The target is MymaA.19257.a.B3, a Mycobacterium protein, or possibly one domain of it.

Target sequence: MAHHHHHHKLGERVSRTEMTDVTPAQLGETKVRVLNASGRGGQAADVAGALKDLGFTQPTAANDPVYADTRLDCQGQIRFGTAGQATAAAVWLVAPCTELFNDGRADDSVDLVLGTDFTTLAHNDDIDAVLSSLRPGATQPPDPTLIAKIHASSC

The starting design is a 69-residue minibinder with two helices: DERRRRRRRRLERSIFILRSGLAYTRQELAESEAAGGAGSAETSRQLRRRIRMLERRLAQLQAEYDANF

Computed backbone of the complex, before any changes:
């Protein structure tokens, strides 16, 4: 159940089709914060640890200030400005059922917001292959066909 | 190789997150059942549905882990 007046604070929803065409950032060049809006204490910290293990740069965890007094009743959101859209595309690979919002921020930081329906980070061979292309030593660029496949079959 | 080790760790992390969320949800259910009342009954039904869904997802991830590692 969405709170309609919160959409002003969140900016513009970004279409899945538009984001599928964005090349994901190299994982070591990302600035990601995990925000808890799920009501489950500790979940953001656990997810930040998992993102760090995947190669994301020093992810942090906090409670979501937007949903401070309530819960986010979806799987989650990815909030970013245009400067961070490549990082958002990288996060979206492992959280493909989140909603995408360009909130107009000027910097390249990205928030992954965990909702009440969040269960765990996504896992499959296609995701693993794309992530491997986003690390140092990769021999191939991210495969846009695999990226499209990941987002065609999720959710 | 290193790709396989990363895949293993990633799956282990996904399982850990899911197990932690499941434990939290079971605690929420216990608290809801202890509170009683009509509002608690609806909350308990929702929590039981979520627990069943989480258990199915965990079984799926665990089976993938066992088949590959």
């Amino acid at each position: 159940m969405a709170h309609h007046h919160h959409h002003h604070k969140l900016g513009e929803r970004v279409s899945r089709t538009e984001m599928t065409d964005v090349t994901p950032a190299q994982l070591g060049e990302t600035k990601v914060r995990v925000l808890n809006a799920s009501g489950r204490g500790g979940q953001a910290a656990d997810v930040a640890g998992a993102l760090k293990d995947l190669g994301f740069t020093q992810p942090t965890a906090a409670n979501d200030p937007v949903y401070a007094d309530t819960r986010l009743d979806c799987q989650g959101q990815i909030r970013f400005g245009t400067a961070g859209q490549a990082t958002a595309a990288a996060v979206w690979l492992v959280a493909p059922c989140t909603e995408l919002f360009n909130d107009g921020r000027a910097d390249d930081s990205v928030d992954l917001v965990l909702g009440t329906d969040f269960t765990t980070l996504a896992h499959n061979d296609d995701i693993d292959a794309v992530l491997s292309s986003l690390r140092p030593g990769a021999t191939q660029p991210p495969d846009p066909t695999l990226i499209a496949k990941i987002h065609a079959s999720s959710c | 190789d290193e790709r396989r080790r990363r895949r293993r760790r990633r799956l282990e992390r996904s399982i850990f997150i899911l197990r932690s969320g499941l434990a939290y949800t079971r605690q929420e259910l216990a608290e809801s059942e202890a509170a009683g009342g009509a509002g608690s009954a609806e909350t308990s039904r929702q929590l039981r549905r979520r627990i069943r869904m989480l258990e199915r997802r965990l079984a799926q991830l665990q089976a993938e882990y066992d088949a590959n590692f």

The target's site combines helical residues, including Asp46, Asp53, Leu54 and Asp128, with loops that carry Gly39 to Gly41, Arg71, Thr116 to Asn124 and Arg135. All structures and changes in binding here come from computation, not experiment. Each mutant is compared with the parent sequence, the best design up to that point.

## Mutant 1: Gly21

Gly21, in the binder's first helix, only grazes the target's Arg40. What does replacing glycine 21 with glutamine do?

Prediction: A large loss. The binder can no longer be placed reliably on the target. Glycine has no side chain, so this spot may have little room for one.

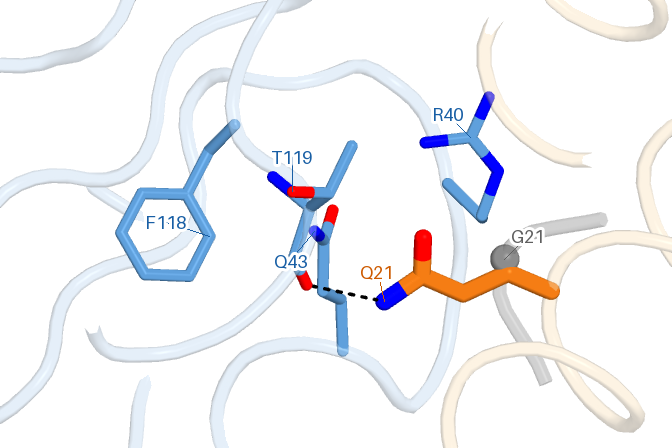
Glycine 21 to glutamine near the target's Arg40 and Phe118, with the old side chain gray, the new one orange and target residues blue. In every panel, a dashed line is a polar contact in that particular model; the text goes by what most predictions agree on, which may be fewer bonds.

## Mutant 2: Arg13

Arg13, in the first helix, lies against the target's Gly49 and Ala50 and forms a salt bridge with Asp53. How does arginine 13 to glutamine fare?

Prediction: It scores far below the parent sequence. The binder adopts another pose, with Gln13 against the target's Phe101. The salt bridge may help hold this parent in place.

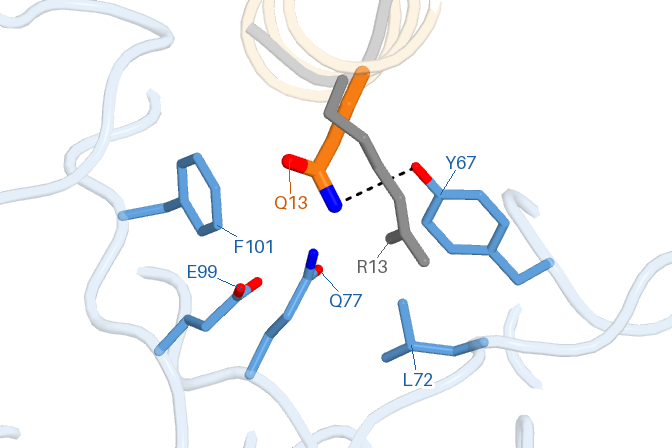
Arginine 13 to glutamine near the target's Glu99 and Phe101, with the old binder laid onto the new pose.

## Mutant 3: Tyr24

Tyr24, also in the first helix, rests on the target's Gly39 and Arg40 and hydrogen-bonds to the Gly39 backbone. What follows from tyrosine 24 to leucine?

Prediction: Predicted binding is greatly reduced. Leu24 still meets Arg40, but its side chain cannot hydrogen-bond, a likely cost. The binder's Glu28 also loses its salt bridge with the target's Arg71.

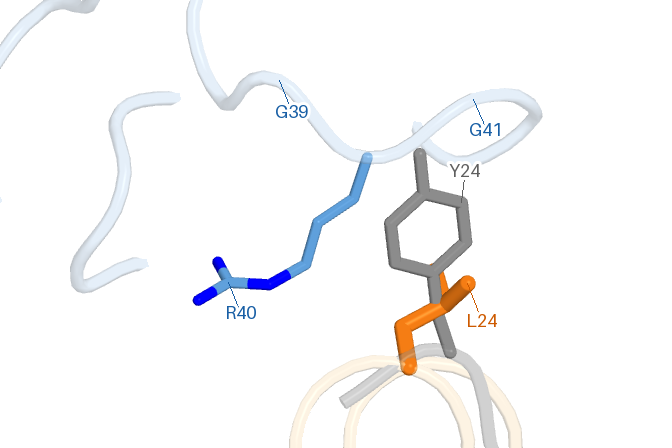
Tyrosine 24 to leucine beside the target's Gly39, Arg40 and Gly41.

## Mutant 4: Met53

Met53, in the second helix, leans on the target's Thr119. Does methionine 53 to phenylalanine make a difference?

Prediction: The replacement is predicted to be harmless, with no clear gain. Phe53 only brushes Thr119, suggesting that this contact matters little.

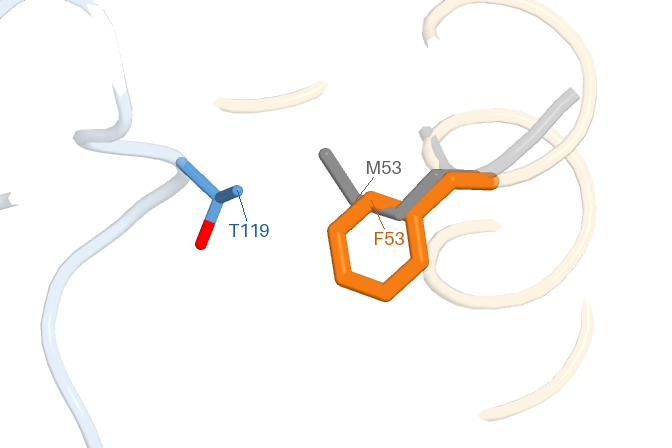
Methionine 53 to phenylalanine beside the target's Thr119.

## Mutant 5: Arg6

Arg6, early in the first helix, lies against the target's Arg135, which is also positive. What is the effect of arginine 6 to tyrosine?

Prediction: A gain. Tyr6 contacts the target's Leu54 and Arg135 and hydrogen-bonds to the latter. A neutral ring probably relieves repulsion while still offering a polar partner. This mutant becomes the parent sequence.

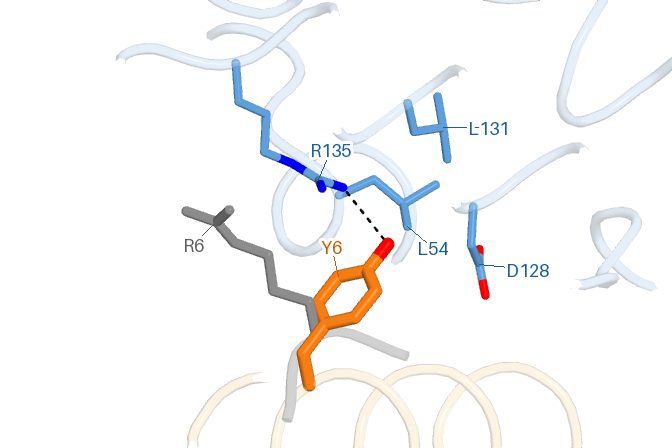
Arginine 6 to tyrosine near the target's Leu54 and Arg135.

## Mutant 6: Tyr24

In this parent, Tyr24 lies along the target's Gly39 to Gly41, hydrogen-bonded to the Gly39 backbone. How does tyrosine 24 to arginine compare?

Prediction: It is expected to hurt badly. Arg24 touches only Arg40, a like charge. As with leucine, the hydrogen bond to the loop disappears, which may explain both losses.

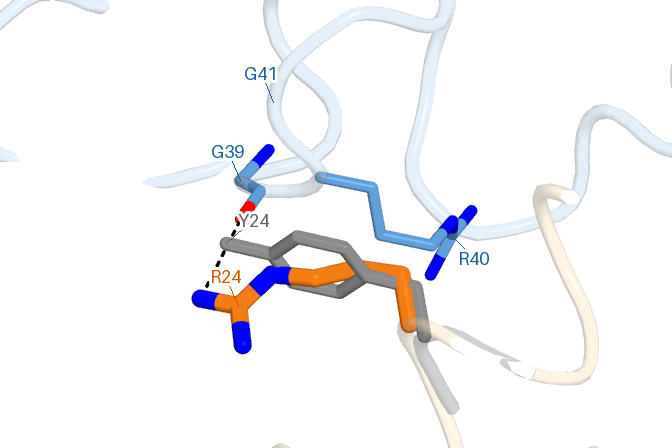
Tyrosine 24 to arginine beside the target's Gly39, Arg40 and Gly41.

## Mutant 7: Leu54

The binder's own Leu54, in the second helix, touches the target's Thr119. What happens with leucine 54 to phenylalanine?

Prediction: Predicted binding is improved. Phe54 reaches the target's Arg40, Asp117 and Phe118 as well as Thr119, so the broad ring probably fills the space between these loops better.

Elsewhere, the binder's Arg13 gains a hydrogen bond to the target's Gly49 backbone. The binder's Tyr6, Arg10 and Phe16 lose contacts with the target's Leu54, Ala122 and Asp46, respectively. Phe54 joins Tyr6 in the parent sequence.

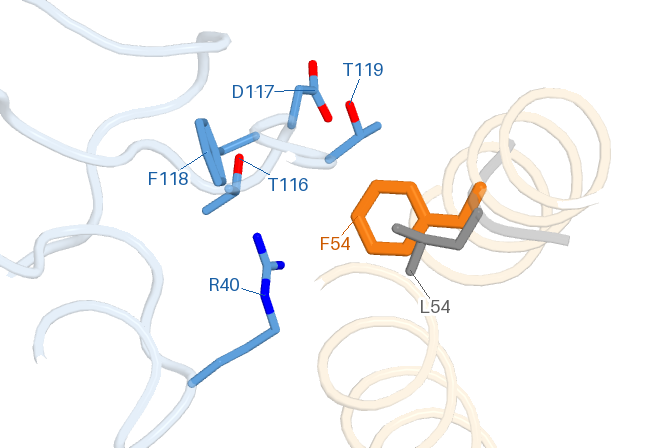
Leucine 54 to phenylalanine among the target's Arg40 and Thr116 to Thr119.

## Mutant 8: Arg13

Arg13 now has that backbone bond alongside its contacts with the target's Gly49 and Ala50 and its salt bridge to Asp53. What does arginine 13 to glutamine do in this parent?

Prediction: Predicted binding is essentially unchanged, and the parent sequence stays. Gln13 sits against Ala50 and Asp53 and hydrogen-bonds to Asp53. Perhaps Tyr6 and Phe54 steady the binder enough that a neutral partner now suffices.

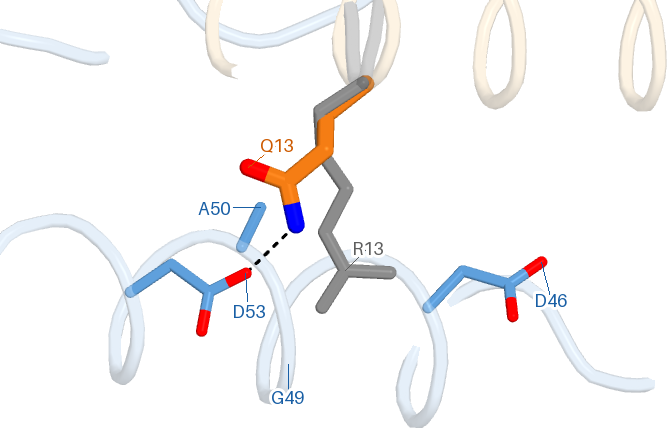
Arginine 13 to glutamine near the target's Gly49, Ala50 and Asp53.

## Mutant 9: Gly21

Gly21 still makes only glancing contact with the target's Arg40. How does glycine 21 to glutamine fare with Tyr6 and Phe54 present?

Prediction: It scores far below the parent. Gln21 hydrogen-bonds to Arg40, and the binder's Arg10 and Arg57 gain contacts with the target's Ala122 and Thr119. However, Phe54 comes away from the target's Arg40 and Phe118, and the binder's Glu64 loses its hydrogen bond to the target's His123. Crowding would fit the result in both parents.

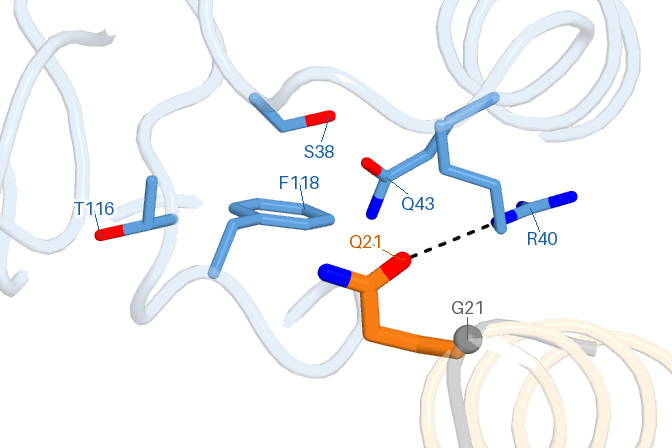
Glycine 21 to glutamine near the target's Arg40, Thr116 and Phe118.

## Mutant 10: Arg50

Arg50, in the second helix, sits near the target's like-charged Arg40. It also hydrogen-bonds to the backbone and side chain of Thr116 and forms a salt bridge with Asp117. What comes of arginine 50 to glutamine?

Prediction: A large loss. Gln50 hydrogen-bonds to Arg40 but gives up Thr116 and Asp117. The binder's Phe54 and Glu64 also lose the target's Phe118 and His123. Arginine's hold on the loop apparently outweighs the nearby repulsion.

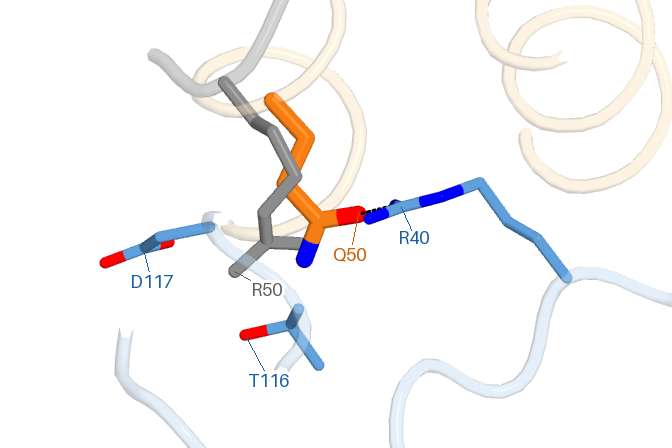
Arginine 50 to glutamine near the target's Arg40, Thr116 and Asp117.

## Mutant 11: Phe54

Phe54 nestles against the target's Arg40 and Asp117 to Thr119. What about phenylalanine 54 to arginine?

Prediction: The replacement is predicted to be very harmful. Arg54 keeps Thr119 and hydrogen-bonds to the target's Thr116 and Phe118 backbones. The binder's Arg50 trades its Thr116 backbone bond for a salt bridge with the target's Asp73. These polar contacts seem a poor substitute for the ring's broad fit.

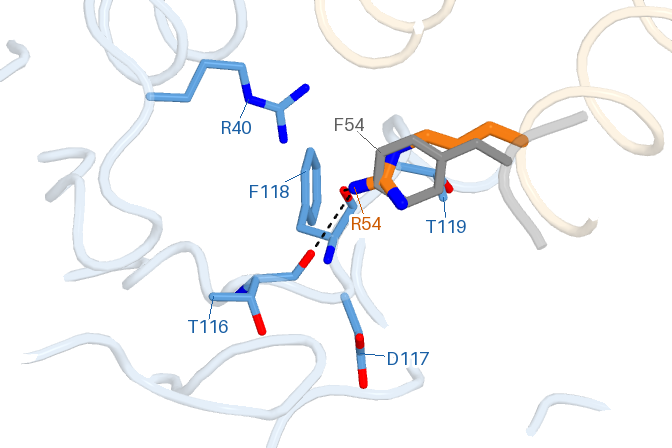
Phenylalanine 54 to arginine among the target's Arg40 and Thr116 to Thr119.

## Mutant 12: Arg10

Arg10, in the first helix, lies against the target's Leu54 and His123 and forms a salt bridge with Asp128. How does arginine 10 to lysine score?

Prediction: Far below the parent, with no dependable placement of the binder. Lysine keeps the charge, so arginine's reach and flat, hydrogen-bonding tip probably matter too.

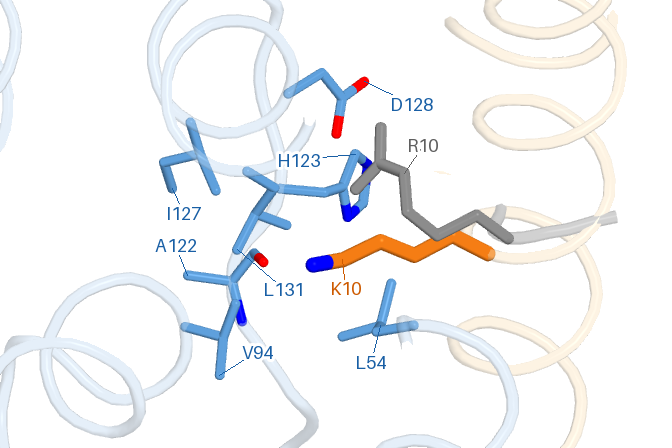
Arginine 10 to lysine near the target's Leu54, His123 and Asp128, with the mutant laid onto the earlier design's pose.

## Mutant 13: Arg9

Neighboring Arg9 just skims the target's Asp53. Does arginine 9 to tyrosine change anything?

Prediction: Predicted binding is reduced, although Tyr9 makes fuller contact with Asp53. The contacts do not explain this, but losing a positive charge near the aspartate may contribute.

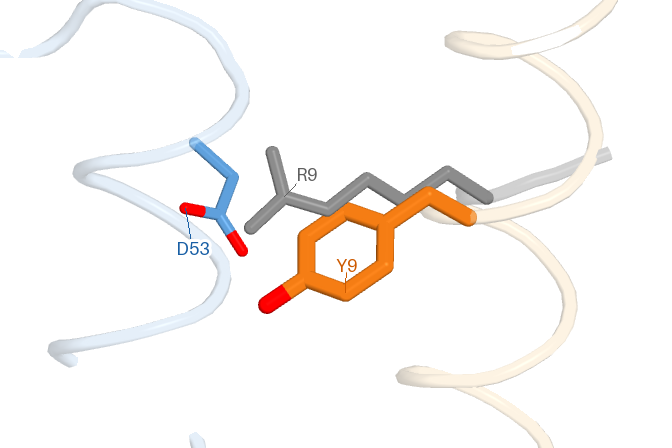
Arginine 9 to tyrosine beside the target's Asp53.

## Mutant 14: Arg50

Arg50 holds the target's Thr116 and Asp117 while lying close to its positive Arg40. What does the charge reversal of arginine 50 to aspartate bring?

Prediction: It is expected to hurt greatly. Asp50 forms a salt bridge with Arg40, and the binder's Tyr6, Arg10 and Tyr24 pick up contacts. Yet Thr116 and Asp117 are released, and the binder's Glu28 and Phe54 lose the target's Arg71 and Phe118. As with glutamine, pairing with Arg40 seems not to compensate.

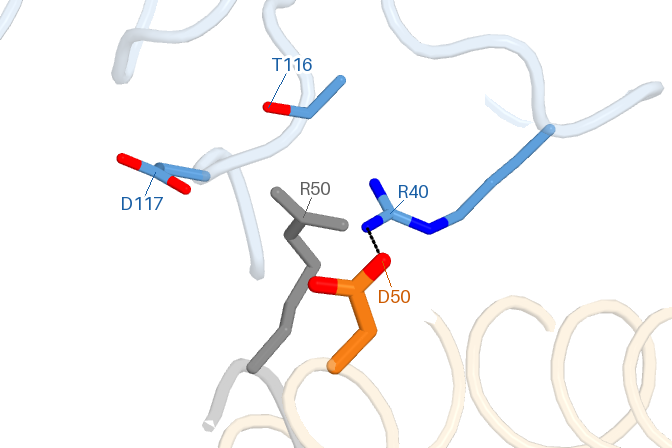
Arginine 50 to aspartate near the target's Arg40, Thr116 and Asp117.

## Mutant 15: Leu18

Leu18, midway along the first helix, rests on the target's Thr119. What is the result of leucine 18 to lysine?

Prediction: A large loss, leaving the binder's position uncertain. A long, charged side chain may fit poorly where compact, nonpolar leucine sits.

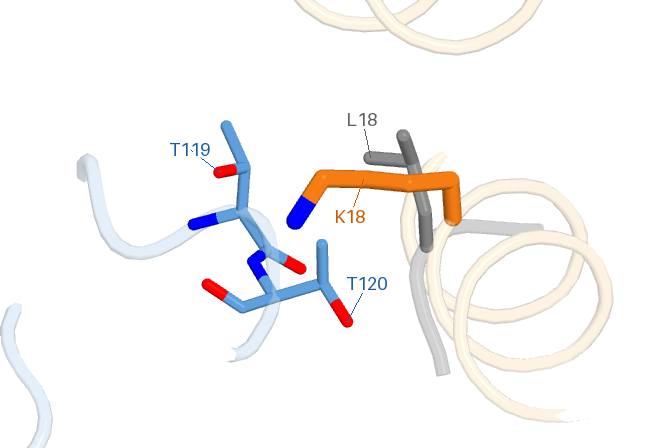
Leucine 18 to lysine near the target's Thr119 and Thr120, with the mutant laid onto the earlier design's pose.

## Mutant 16: Leu18

At the same contact with the target's Thr119, how does leucine 18 to tyrosine do?

Prediction: Predicted binding is sharply reduced, and again no trustworthy pose emerges. Both replacements are longer and more polar than leucine, so size, polarity or both could be responsible.

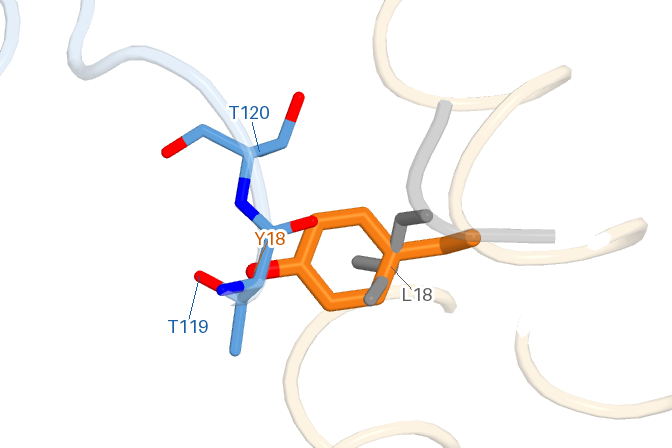
Leucine 18 to tyrosine near the target's Thr119 and Thr120, with the mutant laid onto the earlier design's pose.

## Mutant 17: Tyr24

Tyr24 lies on the target's Gly39 and Arg40, hydrogen-bonded to the Gly39 backbone. What does tyrosine 24 to glutamine do?

Prediction: It scores about level with the parent sequence, which is retained. Gln24 touches Arg40 and hydrogen-bonds to the Gly41 backbone, while the binder's Arg10 regains a bond to the target's Ala122 backbone. Leucine and arginine, tried in earlier parents, make no bond to the Gly39 to Gly41 backbone, so that bond may matter more than the ring.

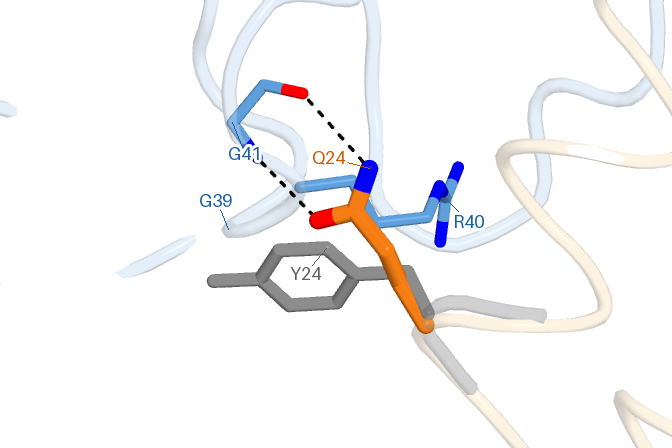
Tyrosine 24 to glutamine beside the target's Gly39, Arg40 and Gly41.

## What the target wants

The best design carries arginine 6 to tyrosine and leucine 54 to phenylalanine, for a large predicted gain over the start.

Final sequence: DERRRYRRRRLERSIFILRSGLAYTRQELAESEAAGGAGSAETSRQLRRRIRMFERRLAQLQAEYDANF

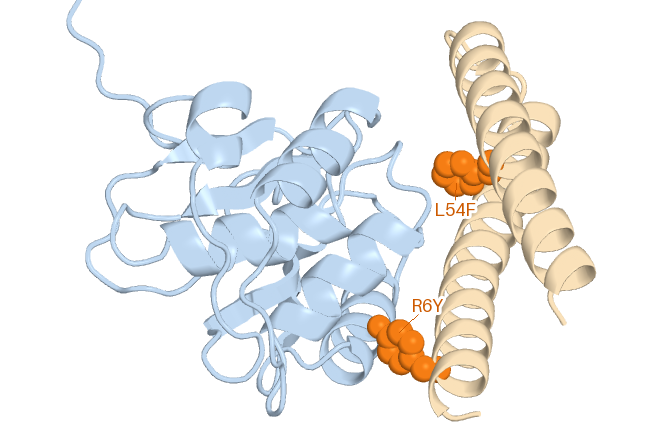
The final complex, with the target pale blue, the binder pale orange and the side chains that differ from the start as orange spheres.

On the binder's first helix, the predictions favor tyrosine at 6 beside the target's Arg135, arginine at 10 for Asp128 and leucine at 18 against Thr119. They also favor keeping Arg9 and Gly21. Position 24 appears to need a hydrogen bond to the target's Gly39 to Gly41 backbone, from tyrosine or glutamine. At 13, arginine suits the target's Asp53, and glutamine is tolerated only in the later parent. The binder's Leu11, Ser14 and Ile17 also contact the target but are untested.

On the second helix, the predictions favor arginine at 50 for the target's Thr116 and Asp117, and phenylalanine at 54 between Arg40 and Phe118. Position 53 accepts methionine or phenylalanine.

They argue against added bulk at 21, longer polar side chains at 18, lysine at 10, leucine or arginine at 24, and arginine at 54. They also disfavor giving up Arg50's hold on the loop for a bond to the target's Arg40.